This site poses a problem of mixed chemistry. The target, a gamma-glutamylcyclotransferase family protein from an unclassified Catenovulum, presents helices and loops on which aromatic and aliphatic side chains lie among acids, amides and a lysine. A 63-residue minibinder has to cover the greasy parts without stranding the polar ones.

Target sequence: MTNIFTYGSLMYAPVWQTIVAGNYHSEPACLDGFIRYGVKNEEYPVVKPNPQAQTQGLIYFNVNSQDLTRLDIFEGEYYQRQTKNLVLAKGETIQADCYILKPDYYDISDNLDWSIQKFEQVGLQNFLAKYNGFNAIQSQ

Starting binder: NPPVELTEEEEVEILARLFVFSKRKGIGMSDMSKEAIDEFIRELAKIDPELARKLLEVLKQLQ

Here is the predicted structure of the unmutated complex.
Amino acid sequence: MTNIFTYGSLMYAPVWQTIVAGNYHSEPACLDGFIRYGVKNEEYPVVKPNPQAQTQGLIYFNVNSQDLTRLDIFEGEYYQRQTKNLVLAKGETIQADCYILKPDYYDISDNLDWSIQKFEQVGLQNFLAKYNGFNAIQSQ
Amino acid sequence: NPPVELTEEEEVEILARLFVFSKRKGIGMSDMSKEAIDEFIRELAKIDPELARKLLEVLKQLQ
Repeated sequence: MTNIFTYGSLMYAPVWQTIVAGNYHSEPACLDGFIRYGVKNEEYPVVKPNPQAQTQGLIYFNVNSQDLTRLDIFEGEYYQRQTKNLVLAKGETIQADCYILKPDYYDISDNLDWSIQKFEQVGLQNFLAKYNGFNAIQSQ
Repeated sequence: NPPVELTEEEEVEILARLFVFSKRKGIGMSDMSKEAIDEFIRELAKIDPELARKLLEVLKQLQ
């Protein structure tokens, strides 16, 4: 059983539910000392160390070992899962595991701010635009 | 007959599954080829054949 802090696409409940089988309580939390950037040509983010930054996200509580394995496979080789202190909305500190970008892969970052609202809007818009444009070309 | 439409819930599920598929393949959603999209639809059909059939019907209507 492990707490998991998410700061990217896994905060989007439909993505989380596609990967894990269990149901878990979640709460907002803050990861101090890390900044969240997008990934070049991708819809998901990374976090990199930055002492002046904070990254907002969600902690999922008591994730079982099978779902943890599913999450590790999903996140893949670019990230190392590390235990960090997170600050809850009420100010309480709790430990959770976070997926931290390995330094060897820092160059994949676009160094632009990423947000869940951008993921939801851009992801849906890209999907609809690609299918509409693809089909319009086919009907010509 | 009225056009077949995806509900908002169906669109959200398709988007989430497409994102997971694209990340697993190492291909951004904006960079997916027609062959990759066809593979995605075949995999969706193994999981939720009714949703996959409905997506194909919607795609045919856009022709």

Every structure and effect here is computed from a prediction of the interface, and none is measured. Each candidate changes the binder and is compared with the parent, the best design so far. The starting binder has no reliably predicted placement on the target.

## Candidate 1

Val20Thr, Met29Trp, Lys34Asp and Leu59Gln are evaluated together and hurt predicted binding. The changes make a position on each of the binder's three helices more polar or acidic and add a large ring to a loop. Neither version docks convincingly, so contacts cannot explain the decline. The starting design remains the parent.

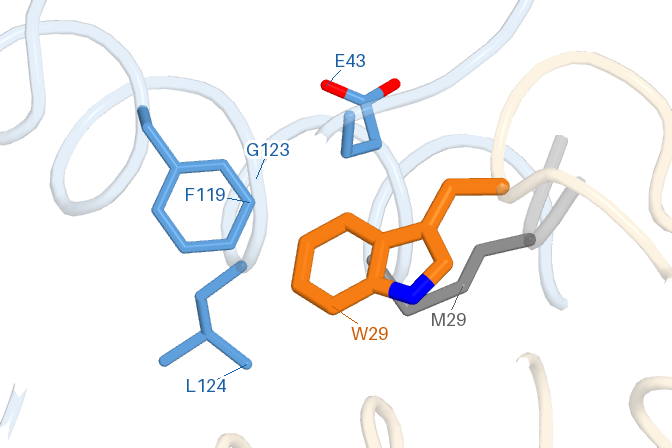
Met29Trp near target Glu43, Phe119 and Leu124, with the old side chain gray, the new one orange and target residues blue. Each close-up shows one of several predicted models, with close polar atoms joined by dashes; the text follows the consensus of the predictions, so the two can differ.

## Candidate 2

With Val12Lys and Lys34Leu, the modelled grip on the target tightens. A defined pose appears, with Lys12 on helix 1 lying against target Tyr12 and Pro14, and Leu34 on helix 2 against target Tyr131. Leucine plausibly suits that aromatic surface, while lysine can rest its carbon chain on rings and leave its charge in water. Their separate contributions are unknown, and both are carried forward.

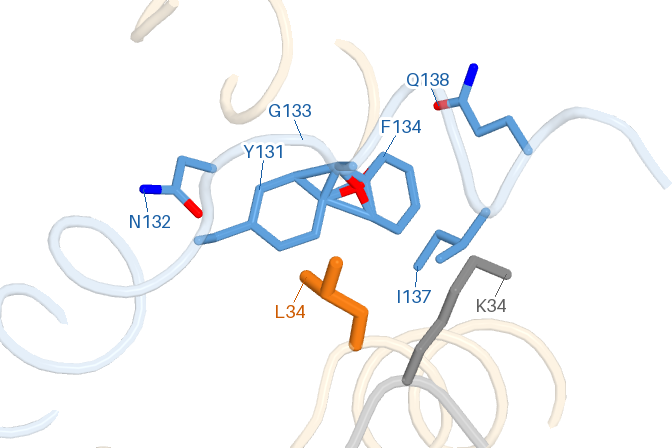
Lys34Leu with target Tyr131, Asn132 and Phe134.

## Candidate 3

For Leu15Pro with Ser22Ala, predicted binding moves neither up nor down. Leu15 on helix 1 covers target Tyr12, Phe119, Glu120, Gly123 and Leu124, whereas proline reaches only Gly123 and Leu124. Ala22 gives up serine's faint touch on target Glu43. Binder Leu55 newly meets target Phe127, which may offset these losses. The parent stays.

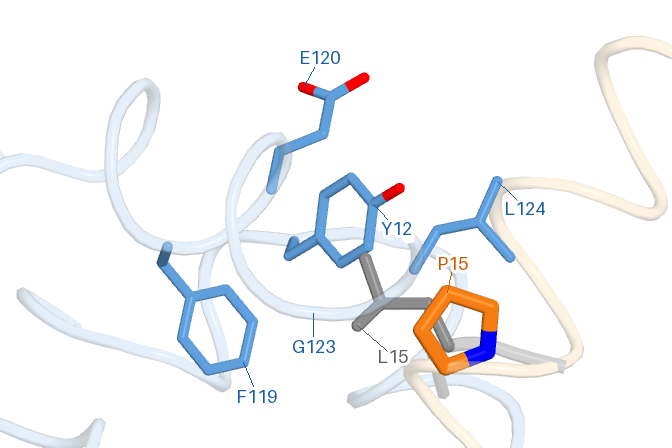
Leu15Pro with target Tyr12, Phe119, Gly123 and Leu124.

## Candidate 4

With Leu18Arg and Leu59Phe, predicted affinity falls sharply. In the parent, Leu18 on helix 1 rests on target Phe127 and Leu59 on helix 3 on target Tyr131. The candidate has no dependable pose. A charge against Phe127 or crowding beside Tyr131 could be responsible, and neither change is kept.

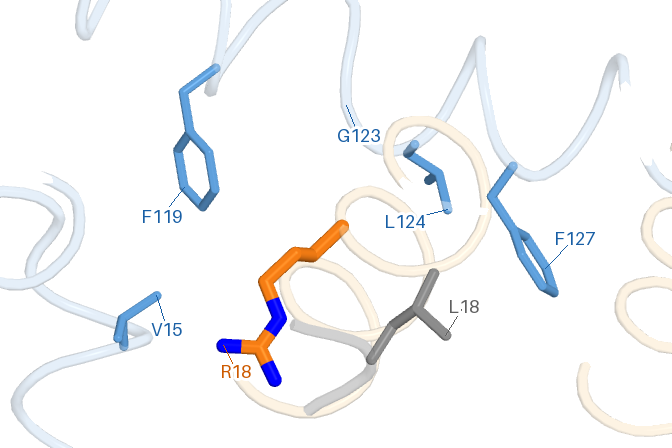
Leu18Arg, laid onto the parent's pose, with target Val15, Leu124 and Phe127.

## Candidate 5

Phe19Leu with Lys23Ser is predicted to weaken binding relative to the parent. Phe19, in helix 1, sits among target Ser9, Val15, Glu43, Tyr44, Phe74 and Phe119. A turn later, Lys23 lies along Tyr44 and Phe74 and hydrogen bonds to the backbone of Phe74 and Glu75. The smaller replacements probably cannot reach as far, and the pose becomes uncertain. The parent stays.

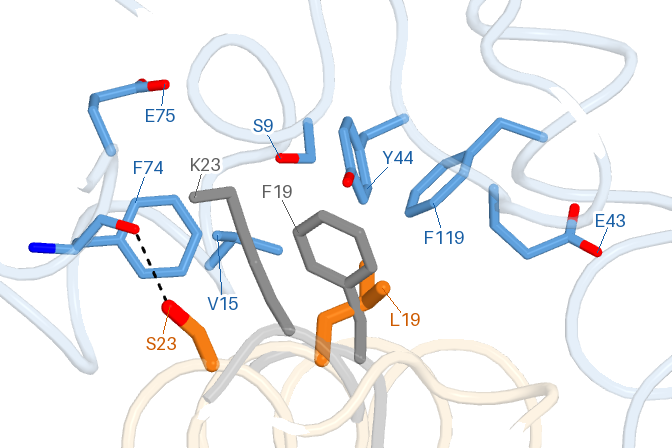
Phe19Leu and Lys23Ser with target Glu43, Tyr44, Phe74, Glu75 and Phe119.

## Candidate 6

The binding outlook for Leu6Ala with Asp38Leu is likely neutral. Neither position, in the opening loop and helix 2 respectively, holds a steady target contact before or after, so the added leucine finds nothing to cover. Binder Leu15 slips off target Tyr12 at no evident cost. The changes are not kept.

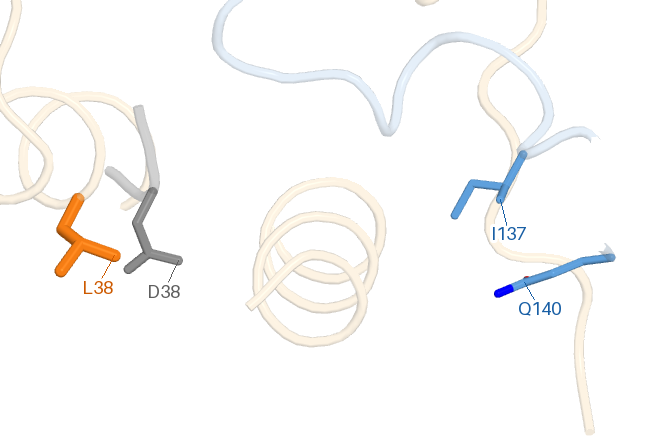
Asp38Leu with target Ile137 and Gln140.

## Candidate 7

Tested together, Glu11Ile and Lys12Met hurt predicted binding. Early in helix 1, Glu11 lies against target Leu124 and Lys12 against target Tyr12 and Pro14. Hydrophobic replacements might seem to suit such partners, yet the model can no longer place the binder with confidence. These positions may be partly exposed and better served by charged tips. The parent stays.

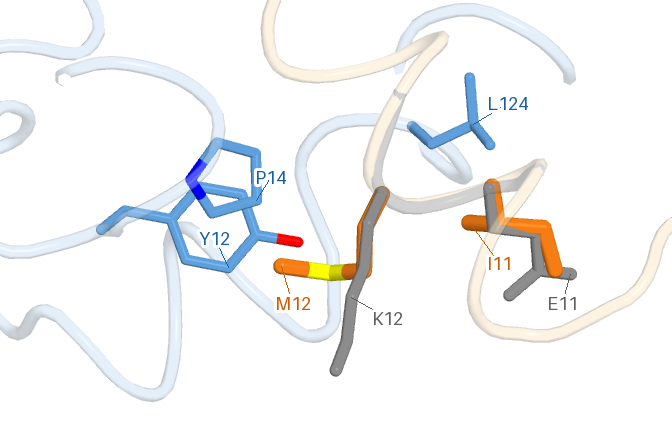
Glu11Ile and Lys12Met, laid onto the parent's pose, with target Tyr12, Pro14 and Leu124.

## Candidate 8

The modelled grip of the Leu15Tyr variant tightens. Tyrosine keeps leucine's contacts with target Tyr12, Phe119, Gly123 and Leu124, lets go of Glu120, and adds a hydrogen bond to the Phe119 backbone. Binder Ile37 loses contact with target Phe134. The gain belongs to this single change, probably because a broad ring with a hydroxyl can both cover the patch and bond to it. Tyr15 joins the parent.

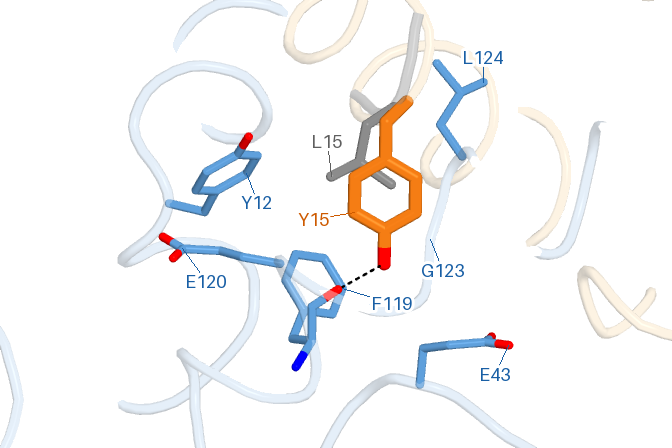
Leu15Tyr with target Tyr12, Phe119, Gly123 and Leu124.

## Candidate 9

Tyr15Arg with Leu62Asn sends predicted binding steeply downward. The first change puts a flexible cation in place of the ring against target Tyr12 and Phe119. The second puts a short amide on helix 3 where leucine meets target Leu128 and Asn132. No reliable pose remains, and lost nonpolar cover at either end could be the cause. Both are dropped.

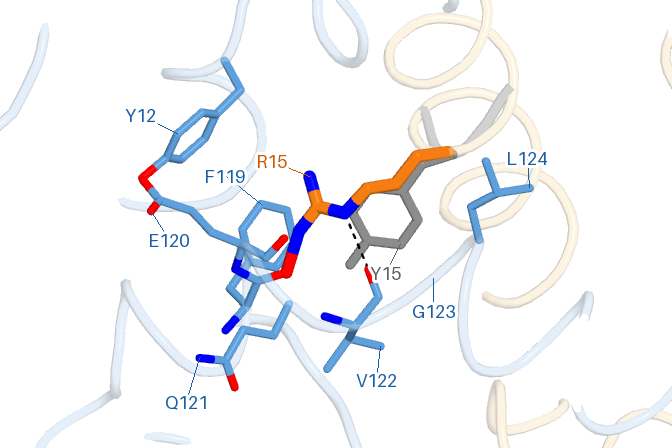
Tyr15Arg with target Tyr12, Phe119, Gly123 and Leu124.

## Candidate 10

With Arg17Pro and Val20Phe, computed affinity falls a long way. Arg17 only grazes target Thr18, while Val20 fits against target Thr18, Ile19 and Phe74. The candidate fails to settle on the target. Proline removes a backbone hydrogen bond donor in the middle of helix 1, and phenylalanine may be too large for valine's place. Either could do the damage, and the parent stays.

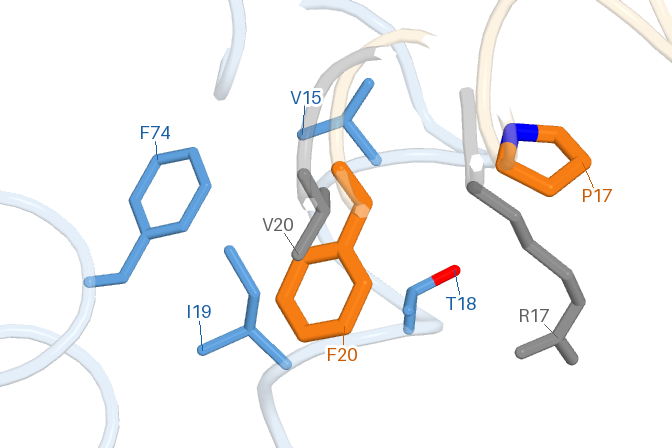
Val20Phe and Arg17Pro with target Val15, Thr18, Ile19 and Phe74.

## Candidate 11

Arg17Gln with Ser30His leaves predicted binding essentially unchanged. Gln17 turns a glancing contact with target Thr18 into a hydrogen bond. In the loop after helix 1, His30 keeps serine's backbone hydrogen bond to target Lys130 and adds packing against Asn41 and Lys130. Such polar contacts may only repay the water they displace. Neither change is kept.

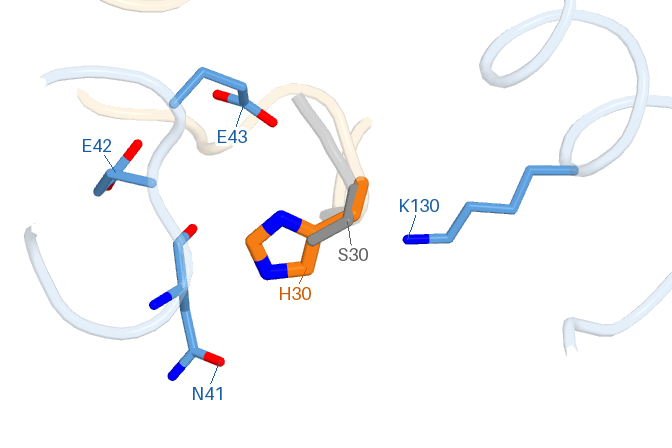
Ser30His with target Asn41, Glu43 and Lys130.

## Candidate 12

For Phe19Leu alone, the binding outlook is strongly negative. Leucine still touches target Glu43 and Phe119 but loses Ser9, Val15, Tyr44 and Phe74. Binder Lys23 gains a salt bridge with target Glu75, which does not make up the difference. The pocket appears to need the reach and flat shape of a ring, beyond simple hydrophobicity. Phe19 stays in the parent.

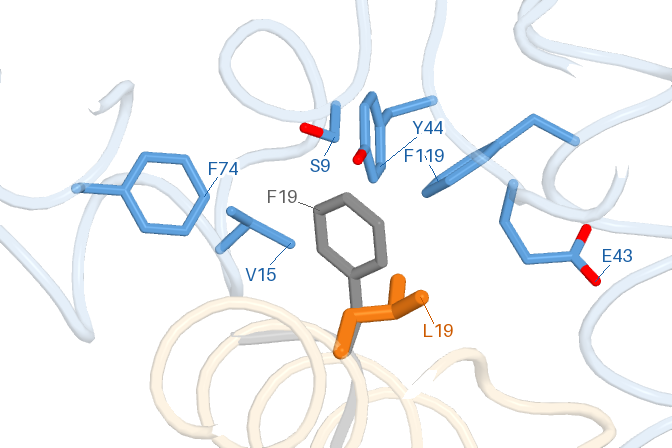
Phe19Leu with target Ser9, Val15, Glu43, Tyr44, Phe74 and Phe119.

## Candidate 13

Val20Ile and Ser30Trp together help predicted binding. Ile20 keeps valine's partners, target Thr18, Ile19 and Phe74, and extends to Val15. Trp30 retains the backbone hydrogen bond to target Lys130, bonds to Glu43, and spreads over Val122, Asn126, Phe127 and Lys130. Binder Arg17 also settles onto Thr18. The indole reaches nonpolar surface that histidine does not, which may matter, although Ile20 could equally supply the gain. Both are carried forward.

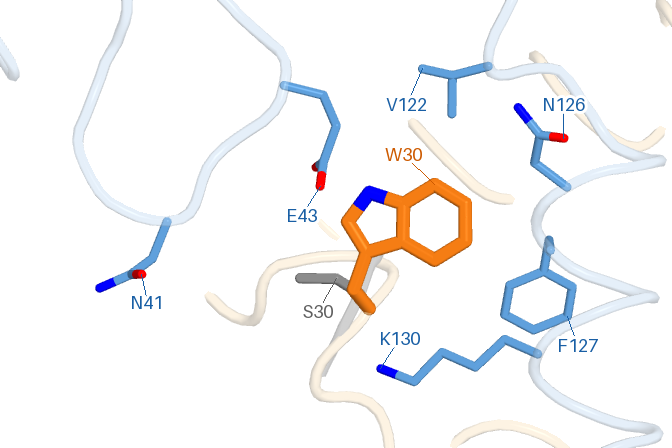
Ser30Trp with target Glu43, Val122, Asn126, Phe127 and Lys130.

## Candidate 14

With Phe19His, Ser22His, Met29Ile and Leu62Arg, the modelled grip tightens. His19 keeps all of phenylalanine's packing and adds hydrogen bonds to target Ser9 and Glu43, so a polar ring seems to suit the pocket's mixed lining. His22 bonds to Glu43 and lies against Tyr44, where serine has no steady contact.

In the loop, Ile29 keeps methionine's contact with target Glu43, reaches Phe127 and forms a backbone hydrogen bond to Glu42. On helix 3, Arg62 stays on target Leu128 and trades contact with Asn132 for a hydrogen bond to Gln125.

Elsewhere, binder Trp30 gains target Asn41 and binder Met32 gains Phe127, while the hydrogen bonds from Trp30 to Glu43 and from Lys23 to the target backbone disappear. The four changes enter the parent as a group, with none individually credited.

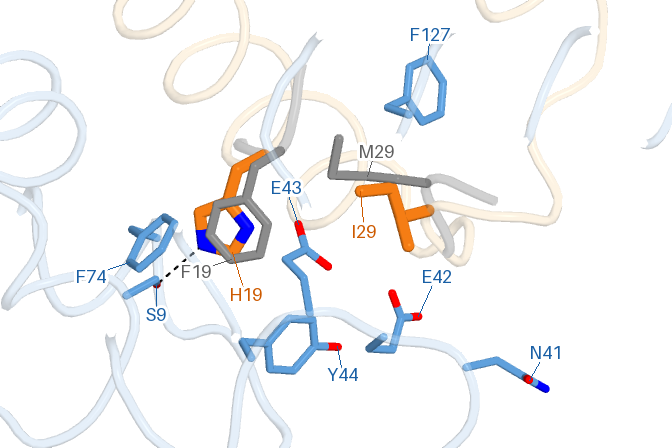
Phe19His and Met29Ile with target Ser9, Glu42, Glu43, Tyr44 and Phe127.

## Candidate 15

For Tyr15Phe with Ile20Ala, the predicted direction is sharply downward. Phenylalanine lacks the hydroxyl available to bond with the target's Phe119 backbone, and alanine is probably too short to cover target Val15, Thr18, Ile19 and Phe74. The pose is no longer trustworthy. Earlier designs dock with leucine at position 15, so the missing hydroxyl may not be the whole explanation. The parent stays.

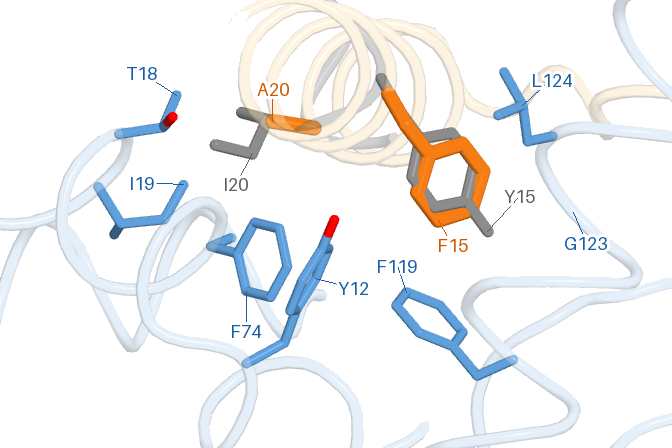
Tyr15Phe and Ile20Ala with target Tyr12, Thr18, Ile19, Phe74 and Phe119.

## Candidate 16

With Tyr15Arg and Ser33Gly, predicted affinity falls steeply. Arg15 keeps most of tyrosine's packing and a hydrogen bond to the target's Phe119 backbone, loses Val122, and gains a salt bridge with Glu43. Gly33 just brushes target Phe134 from a loop position previously out of contact. Binder Glu11 loses target Gln125 and binder Arg17 loses Thr18, while Lys23, Trp30 and Met32 gain hydrogen bonds involving the backbone.

These exchanges do not explain so large a drop. Burying a charge or loosening the loop might, and both candidates carrying Arg15 fare badly, though each has a second change. The parent stays.

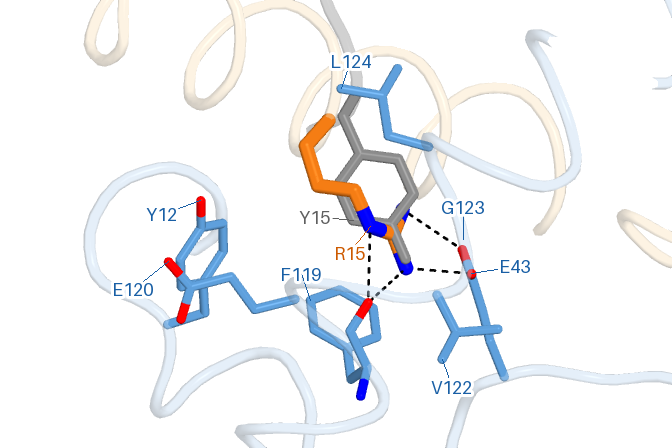
Tyr15Arg with target Tyr12, Glu43, Phe119 and Val122.

## The final design

Candidate 14 is the best overall, with a confidently modelled interface and far better predicted binding than the start. It carries Val12Lys, Leu15Tyr, Phe19His, Val20Ile, Ser22His, Met29Ile, Ser30Trp, Lys34Leu and Leu62Arg.

Final binder: NPPVELTEEEEKEIYARLHIFHKRKGIGIWDMSLEAIDEFIRELAKIDPELARKLLEVLKQRQ

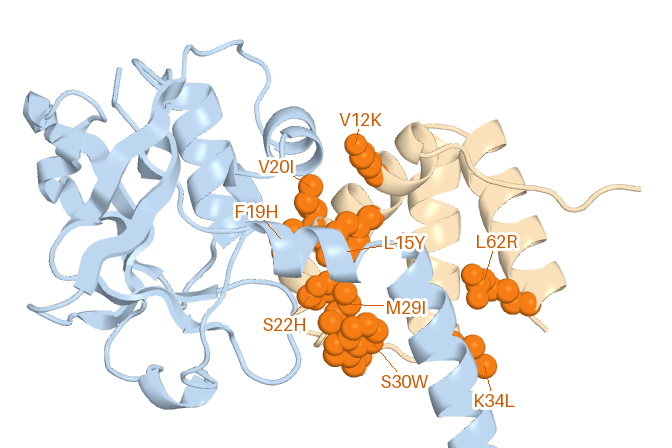
The final complex, with the target pale blue, the binder pale orange and side chains that differ from the start as orange spheres.

## What this target wants

The predictions favor an interface carried by binder helix 1, with the firmest evidence at positions 15 and 19. Position 15 does best with tyrosine, covering target Tyr12 and Leu124 and bonding to the Phe119 backbone. Position 19 wants a ring among target Tyr44, Phe74 and Phe119, and histidine there also reaches Ser9 and Glu43.

The remaining preferences are inferred from grouped changes. They are medium aliphatic side chains at 18 and 20, against target Phe127 and the Ile19 patch, histidine at 22 beside Glu43, and long charged residues at 11, 12 and 23. Beyond helix 1, the models favor Ile29 and Trp30 over target Phe127, Leu34 on Tyr131, and Leu59 and Arg62 on Leu128.

The clearest thing to avoid is leucine at 19. Arginine at 15 or 18, proline at 17, and either phenylalanine or alanine at 20 are also suspect. Added hydrogen bonds and salt bridges do not by themselves ensure a predicted gain, and they appear most useful when the packing around them is preserved.